# Replacements in a nanobody against a transcription factor zinc-finger domain-containing protein

Target, a transcription factor zinc-finger domain-containing protein: MAELVEDYFADGWRERPLACPCGWEGDSRGMAMELHDAVTDYACPTCGNLLLIVSHPDLAQVRQAAAAGNAEAAGQLAIIEEALARFPPAD

Starting nanobody, numbered sequentially along the chain: QVQLVESGGGLVQTGDSLRLSCAASGRTYSGDALGWFRQAPGKERELVAAIFTNDGSTYYADFAKGRFTISRDNAKNMLYLRMSSLKPEDTAVYYCAALVLLYNDGTIRLILYWGQGTQVTVSS

Predicted complex (target, then binder):
Amino acid sequence: MAELVEDYFADGWRERPLACPCGWEGDSRGMAMELHDAVTDYACPTCGNLLLIVSHPDLAQVRQAAAAGNAEAAGQLAIIEEALARFPPAD
Amino acid sequence: QVQLVESGGGLVQTGDSLRLSCAASGRTYSGDALGWFRQAPGKERELVAAIFTNDGSTYYADFAKGRFTISRDNAKNMLYLRMSSLKPEDTAVYYCAALVLLYNDGTIRLILYWGQGTQVTVSS
């Protein structure tokens, strides 16, 4: 099963070297992704073994990361706030 | 598996124009927004531009306004970024992204789905 669990804004998880028992080596940028509501799974591209799970951020986490200077979070926050202004939740 | 595949990057000179493309392959999530981010060496990814799928409206980072244009071809399932007046500081890997907002009990969760990137290098 999964060996690593990361928060989305944890530093360096994209570049972190990973190794699969099957012999594949790389990082998440070369892995197979599967999106779920709460997490994204990253699996070995050769054998499908799950190596990394990354938790999706909620809005509070995006705001906190942006306030701490994370440039990706600042961009995400801009998109979220624009979307909410244009397309507010129906309920 | 689901992939976003960027293309169109390359080495260009200051002042040149370049068009990046993004194609979906395999299963593709339909997002609330589609966009481009970029990452220069040693930096974090930063937003370049987004297009909202509901009405086609756009959002641009300040450095992109007036120089870059995001567009979508729904018939071809393609996202584009036209970049003009390129500068050395535009050198980066450019990533296509699909962005999904999940609304649940007053909580909003952001799901990002990324391509593998295409390199743009702008020489002085």

All structures here are modeled, and every binding outcome is a prediction drawn from them rather than a measurement.

## R to Y at position 109

The binder's R109, in CDR3, rests against target H56. With tyrosine, computed binding is about unchanged, so the starting sequence remains the working design. The ring meets target D58 instead, perhaps an even trade.

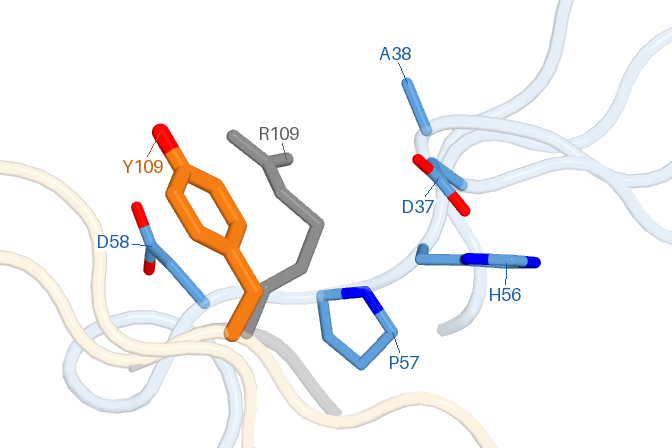
R to Y at 109 near target H56 and D58, with the old side chain gray, the new one orange and target residues blue. Throughout, dashed lines are the polar contacts of just the one model drawn; the description keeps to bonds found in a majority of the models.

## D to I at position 55, L to Q at position 110

In CDR2, D55 touches target F87. In CDR3, L110 contacts target Q76 and I80 and forms a backbone hydrogen bond with P57. Predicted affinity falls, and both replacements are dropped. I55 leans on target R86, while Q110 loses Q76 and the backbone bond, which may loosen CDR3.

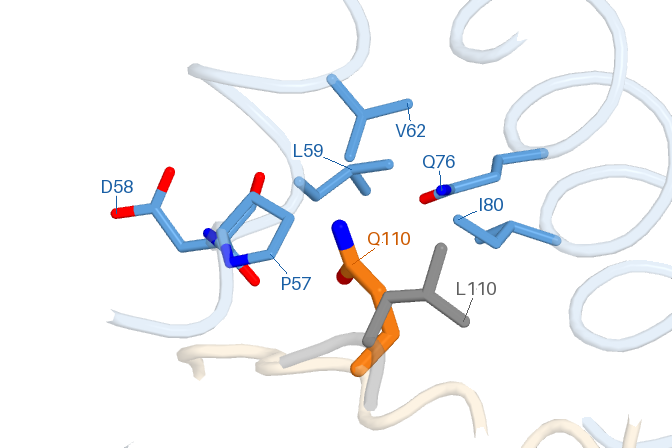
L to Q at 110 among target P57, Q76 and I80.

## Y to F at position 59, L to S at position 101

The binder's Y59 lies against target A78 and E82, and its L101 grazes I80 and A83. The pair is predicted to be damaging and is discarded. F59 keeps its partners, but S101 has no steady contact, and binder I108 separates from target L59. Lost nonpolar bulk may leave CDR3 less supported.

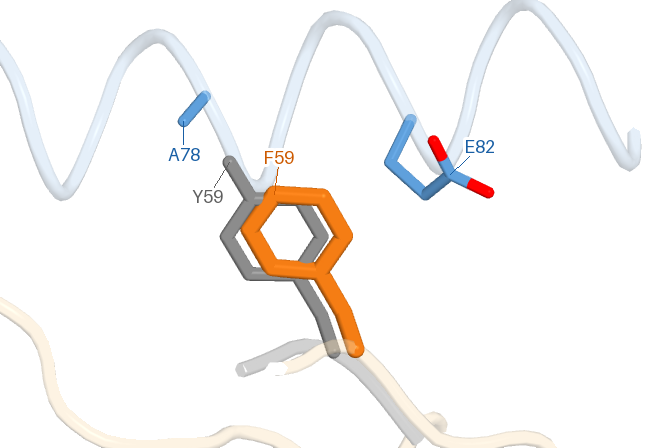
Y to F at 59 beside target A78 and E82.

## F to I at position 52, I to E at position 111

The binder's F52 covers target I79, E82, A83 and F87, while its I111 meets L35 and H56. These replacements are predicted to be tolerated, but are not adopted. I52 loses only I79, and E111 keeps its partners while approaching the like charge of target D37. A new salt bridge from binder D55 to target R86 may compensate.

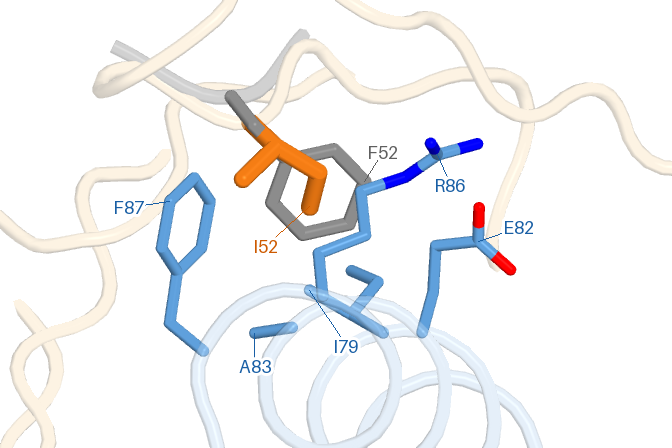
F to I at 52 facing target I79, E82, A83 and F87.

## F to Q at position 52, L to R at position 102

F52 spans the target patch from I79 to F87, and CDR3's L102 touches target D37. Computed binding goes down, so the working design stands. R102 forms a salt bridge with D37, but Q52 retains only target A83. A polar amide probably covers this largely nonpolar patch poorly.

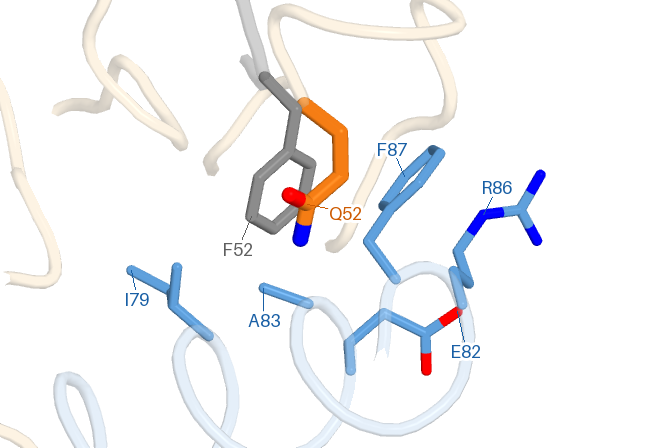
F to Q at 52 with target I79, A83 and F87.

## L to R at position 102, L to F at position 110

The binder's L102 sits by target D37, and its L110 against Q76 and I80. Predicted binding is weaker, and neither replacement stays. R102 only brushes D37. F110 reaches target D58, L59 and I80, but the backbone bonds from CDR3 to target P57 and L59 vanish, suggesting that the ring displaces the loop.

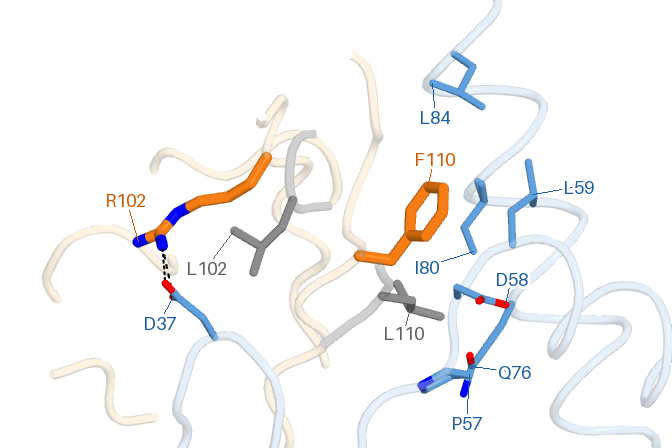
L to F at 110 and L to R at 102, with target D37, P57, L59 and I80.

## A to P at position 50, L to N at position 110

CDR2's A50 touches target I79, and L110 holds the backbone bond to target P57. Predicted affinity holds level, and the working design is unchanged. P50 still meets I79. N110 preserves the backbone bond and adds a hydrogen bond to target Q76, which may offset its polarity.

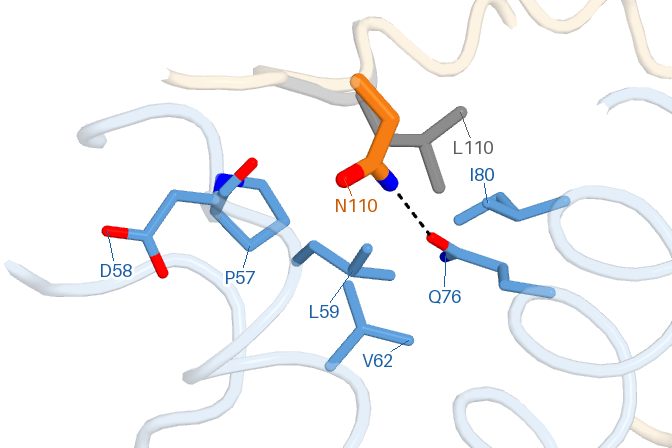
L to N at 110 near target P57, Q76 and I80.

## L to K at position 112

In CDR3, L112 lies against target Y8 and Q76. Lysine is computed to be unfavorable and is set aside. It keeps those partners, but binder R109 leaves target H56 and binder W114 leaves target E72. Perhaps the long, charged side chain disturbs its neighbors.

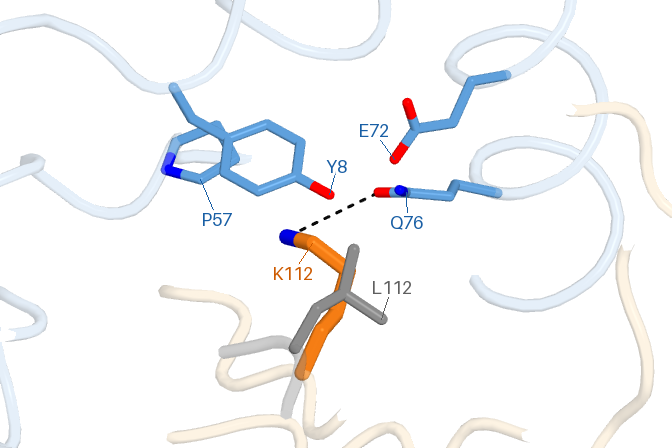
L to K at 112 beside target Y8, E72 and Q76.

## F to H at position 52, I to L at position 108

F52 reaches target I79 and F87 at the ends of its patch. CDR3's I108 contacts target L59 and L84, with a backbone bond to L59. Computed binding goes down, and the pair is dropped. H52 loses both ends, plausibly because it is smaller and more polar. L108 keeps the bond and L84, but no longer nestles against L59.

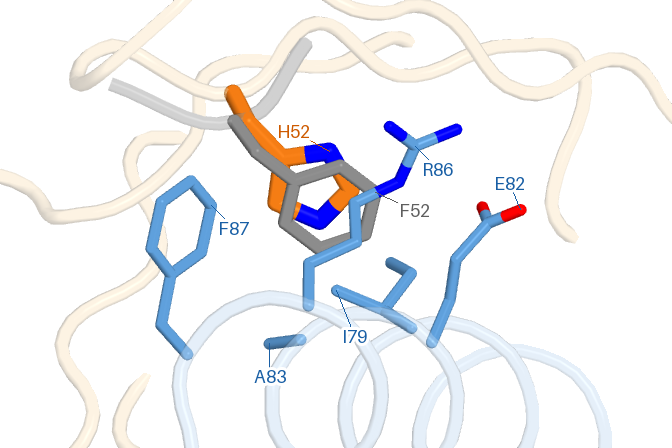
F to H at 52 opposite target I79, E82, A83 and F87.

## F to Q at position 52, L to N at position 110

The binder's F52 and L110 cover neighboring helix residues, target I79 and I80. Predicted affinity falls sharply, and the working design stays. The complex cannot be modeled reliably, so the new contacts are unknown. Making both sites polar may remove too much hydrophobic support.

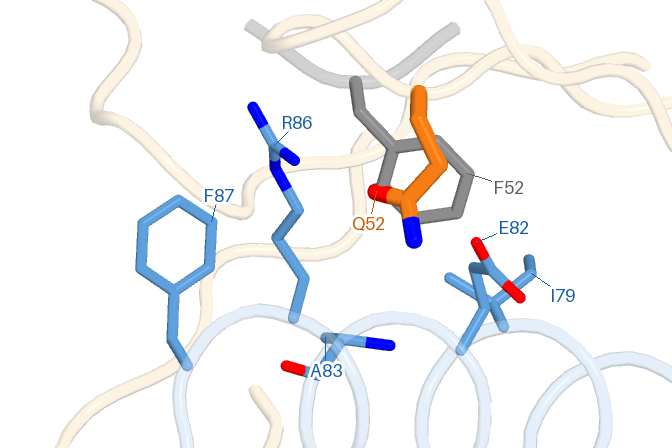
F to Q at 52, with target I79, A83 and F87.

## S to L at position 57

CDR2's S57 hydrogen-bonds to target R86. Leucine is predicted to be tolerated, with no clear gain, and is not kept. It lies along R86 while binder D55 forms a salt bridge to that arginine, so the serine's bond seems replaceable.

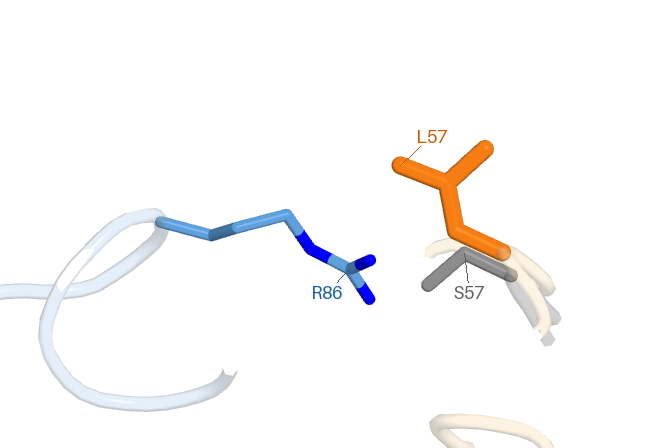
S to L at 57 next to target R86.

## I to L at position 108, L to T at position 112

The binder's I108 contacts target L59 and L84, and its L112 contacts Y8 and Q76. Predicted affinity rises, and this becomes the working design. L108 keeps its backbone bond, T112 hydrogen-bonds to Q76, and binder F37 and L99 also reach Q76. A small polar residue may let that glutamine settle closer, though the replacements' shares cannot be separated.

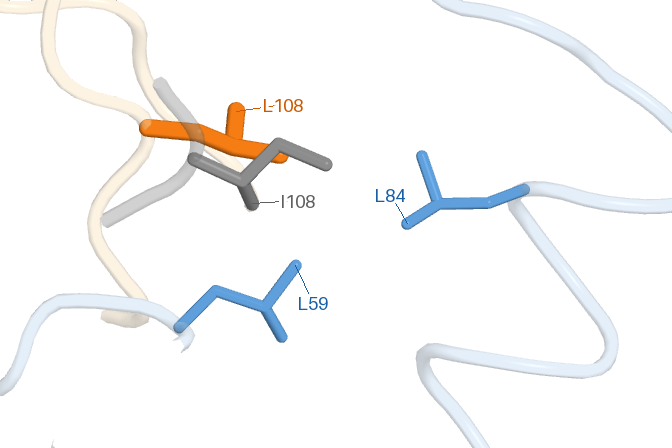
I to L at 108 beside target L59 and L84.

## D to N at position 32, L to F at position 101

CDR1's D32 has no lasting target contact, while binder L101 now touches target I80 and L84. The pair is predicted to be advantageous and is carried forward. F101 meets I80 and A83, and binder L108 gains I80. The ring may fill this nonpolar surface better. N32 makes no steady contact either, but removing the charge could contribute.

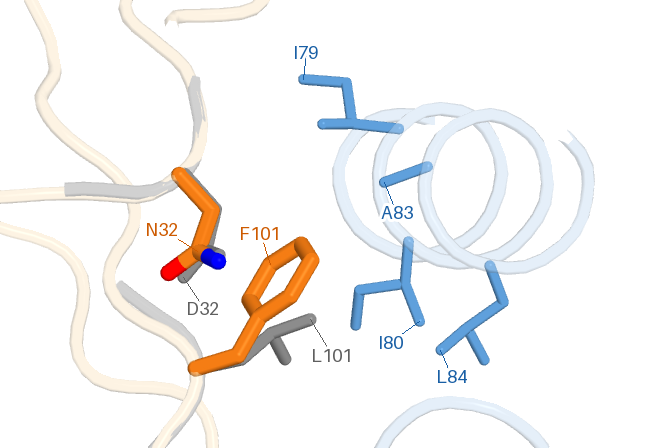
L to F at 101 and D to N at 32, with target I80, A83 and L84.

## Y to V at position 113

Y113, at the end of CDR3, rests on target L35. Computed binding goes up, and valine joins the working design. It scarcely reaches L35 and nothing new forms, so the contacts do not explain the gain.

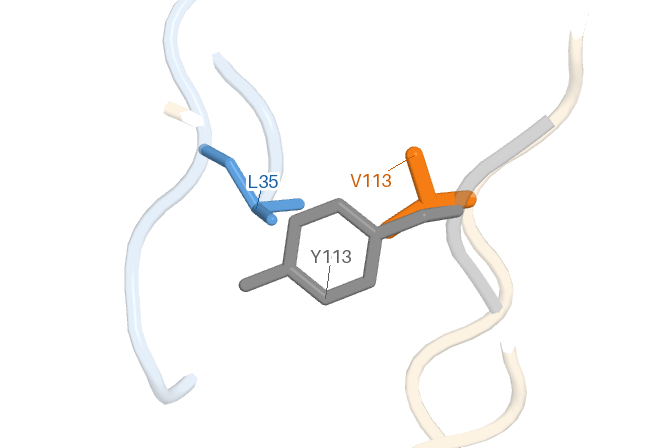
Y to V at 113 near target L35.

## D to L at position 55, L to V at position 110

The binder's D55 now has a salt bridge to target R86 and touches F87, while its L110 contacts V62, Q76 and I80. Predicted binding is far weaker, and both replacements are rejected. L55 cannot form the bridge. V110 keeps the backbone bond to target P57 but loses V62 and Q76, probably for lack of reach. Either loss could matter.

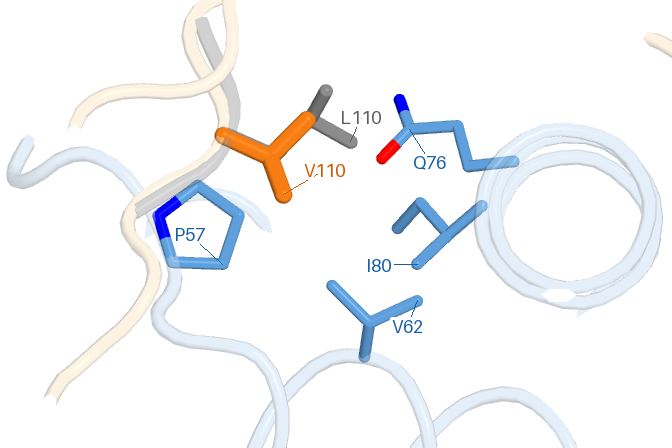
L to V at 110 among target P57, V62, Q76 and I80.

## A to V at position 50, S to D at position 57

The binder's A50 touches target I79, and its S57 hydrogen-bonds to R86. The combination is computed to be unfavorable and is not kept. V50 stays on I79 and D57 forms a salt bridge with R86, but binder F52 loses target F87. A small shift of CDR2 may outweigh the charge pairing.

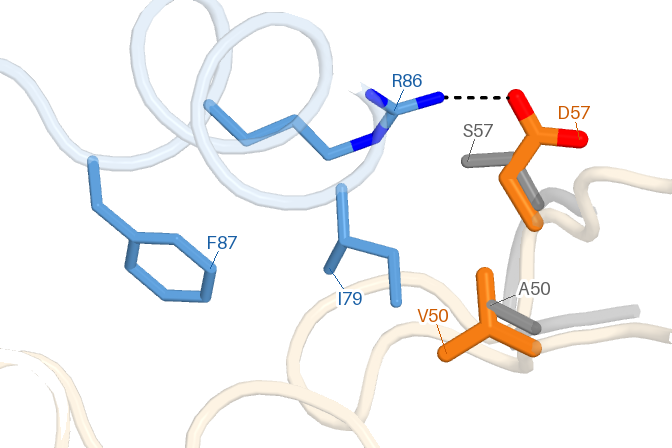
S to D at 57 and A to V at 50, with target I79, R86 and F87.

## What the target asks of a binder

The best design carries N32, F101, L108, T112 and V113, and its predicted binding is far stronger than at the start.

Final sequence: QVQLVESGGGLVQTGDSLRLSCAASGRTYSGNALGWFRQAPGKERELVAAIFTNDGSTYYADFAKGRFTISRDNAKNMLYLRMSSLKPEDTAVYYCAALVFLYNDGTLRLITVWGQGTQVTVSS

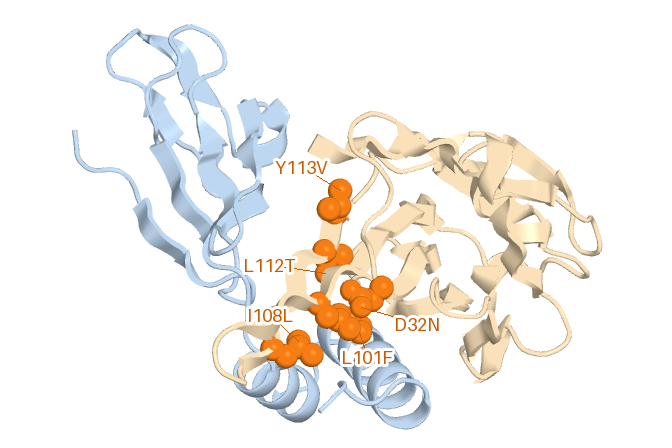
The final complex, with the target pale blue, the binder pale orange and side chains that differ from the start as orange spheres.

The predictions favor hydrophobic coverage of the target helix around I79, I80 and A83. Binder F37, L47, A50, F52 and L99 gather around I79, while F101, L108 and L110 cover I80. Position 52 appears to need a sizable nonpolar side chain, and 110 is best left as leucine, although asparagine is tolerated in one pairing.

Polar contacts complete the modeled interface: backbone bonds from binder 108 and 110 to target L59 and P57, a small hydrogen-bonding residue at 112 for target Q76, and an aspartate at 55 for target R86. Valine is preferred to tyrosine at 113.

The predictions argue against lysine at 112. Less firmly, since these come in pairs, they disfavor polar residues at 52, serine at 101, arginine at 102, nonpolar residues at 55, and glutamine, phenylalanine or valine at 110. An added salt bridge does not guarantee better computed binding when nearby packing is lost.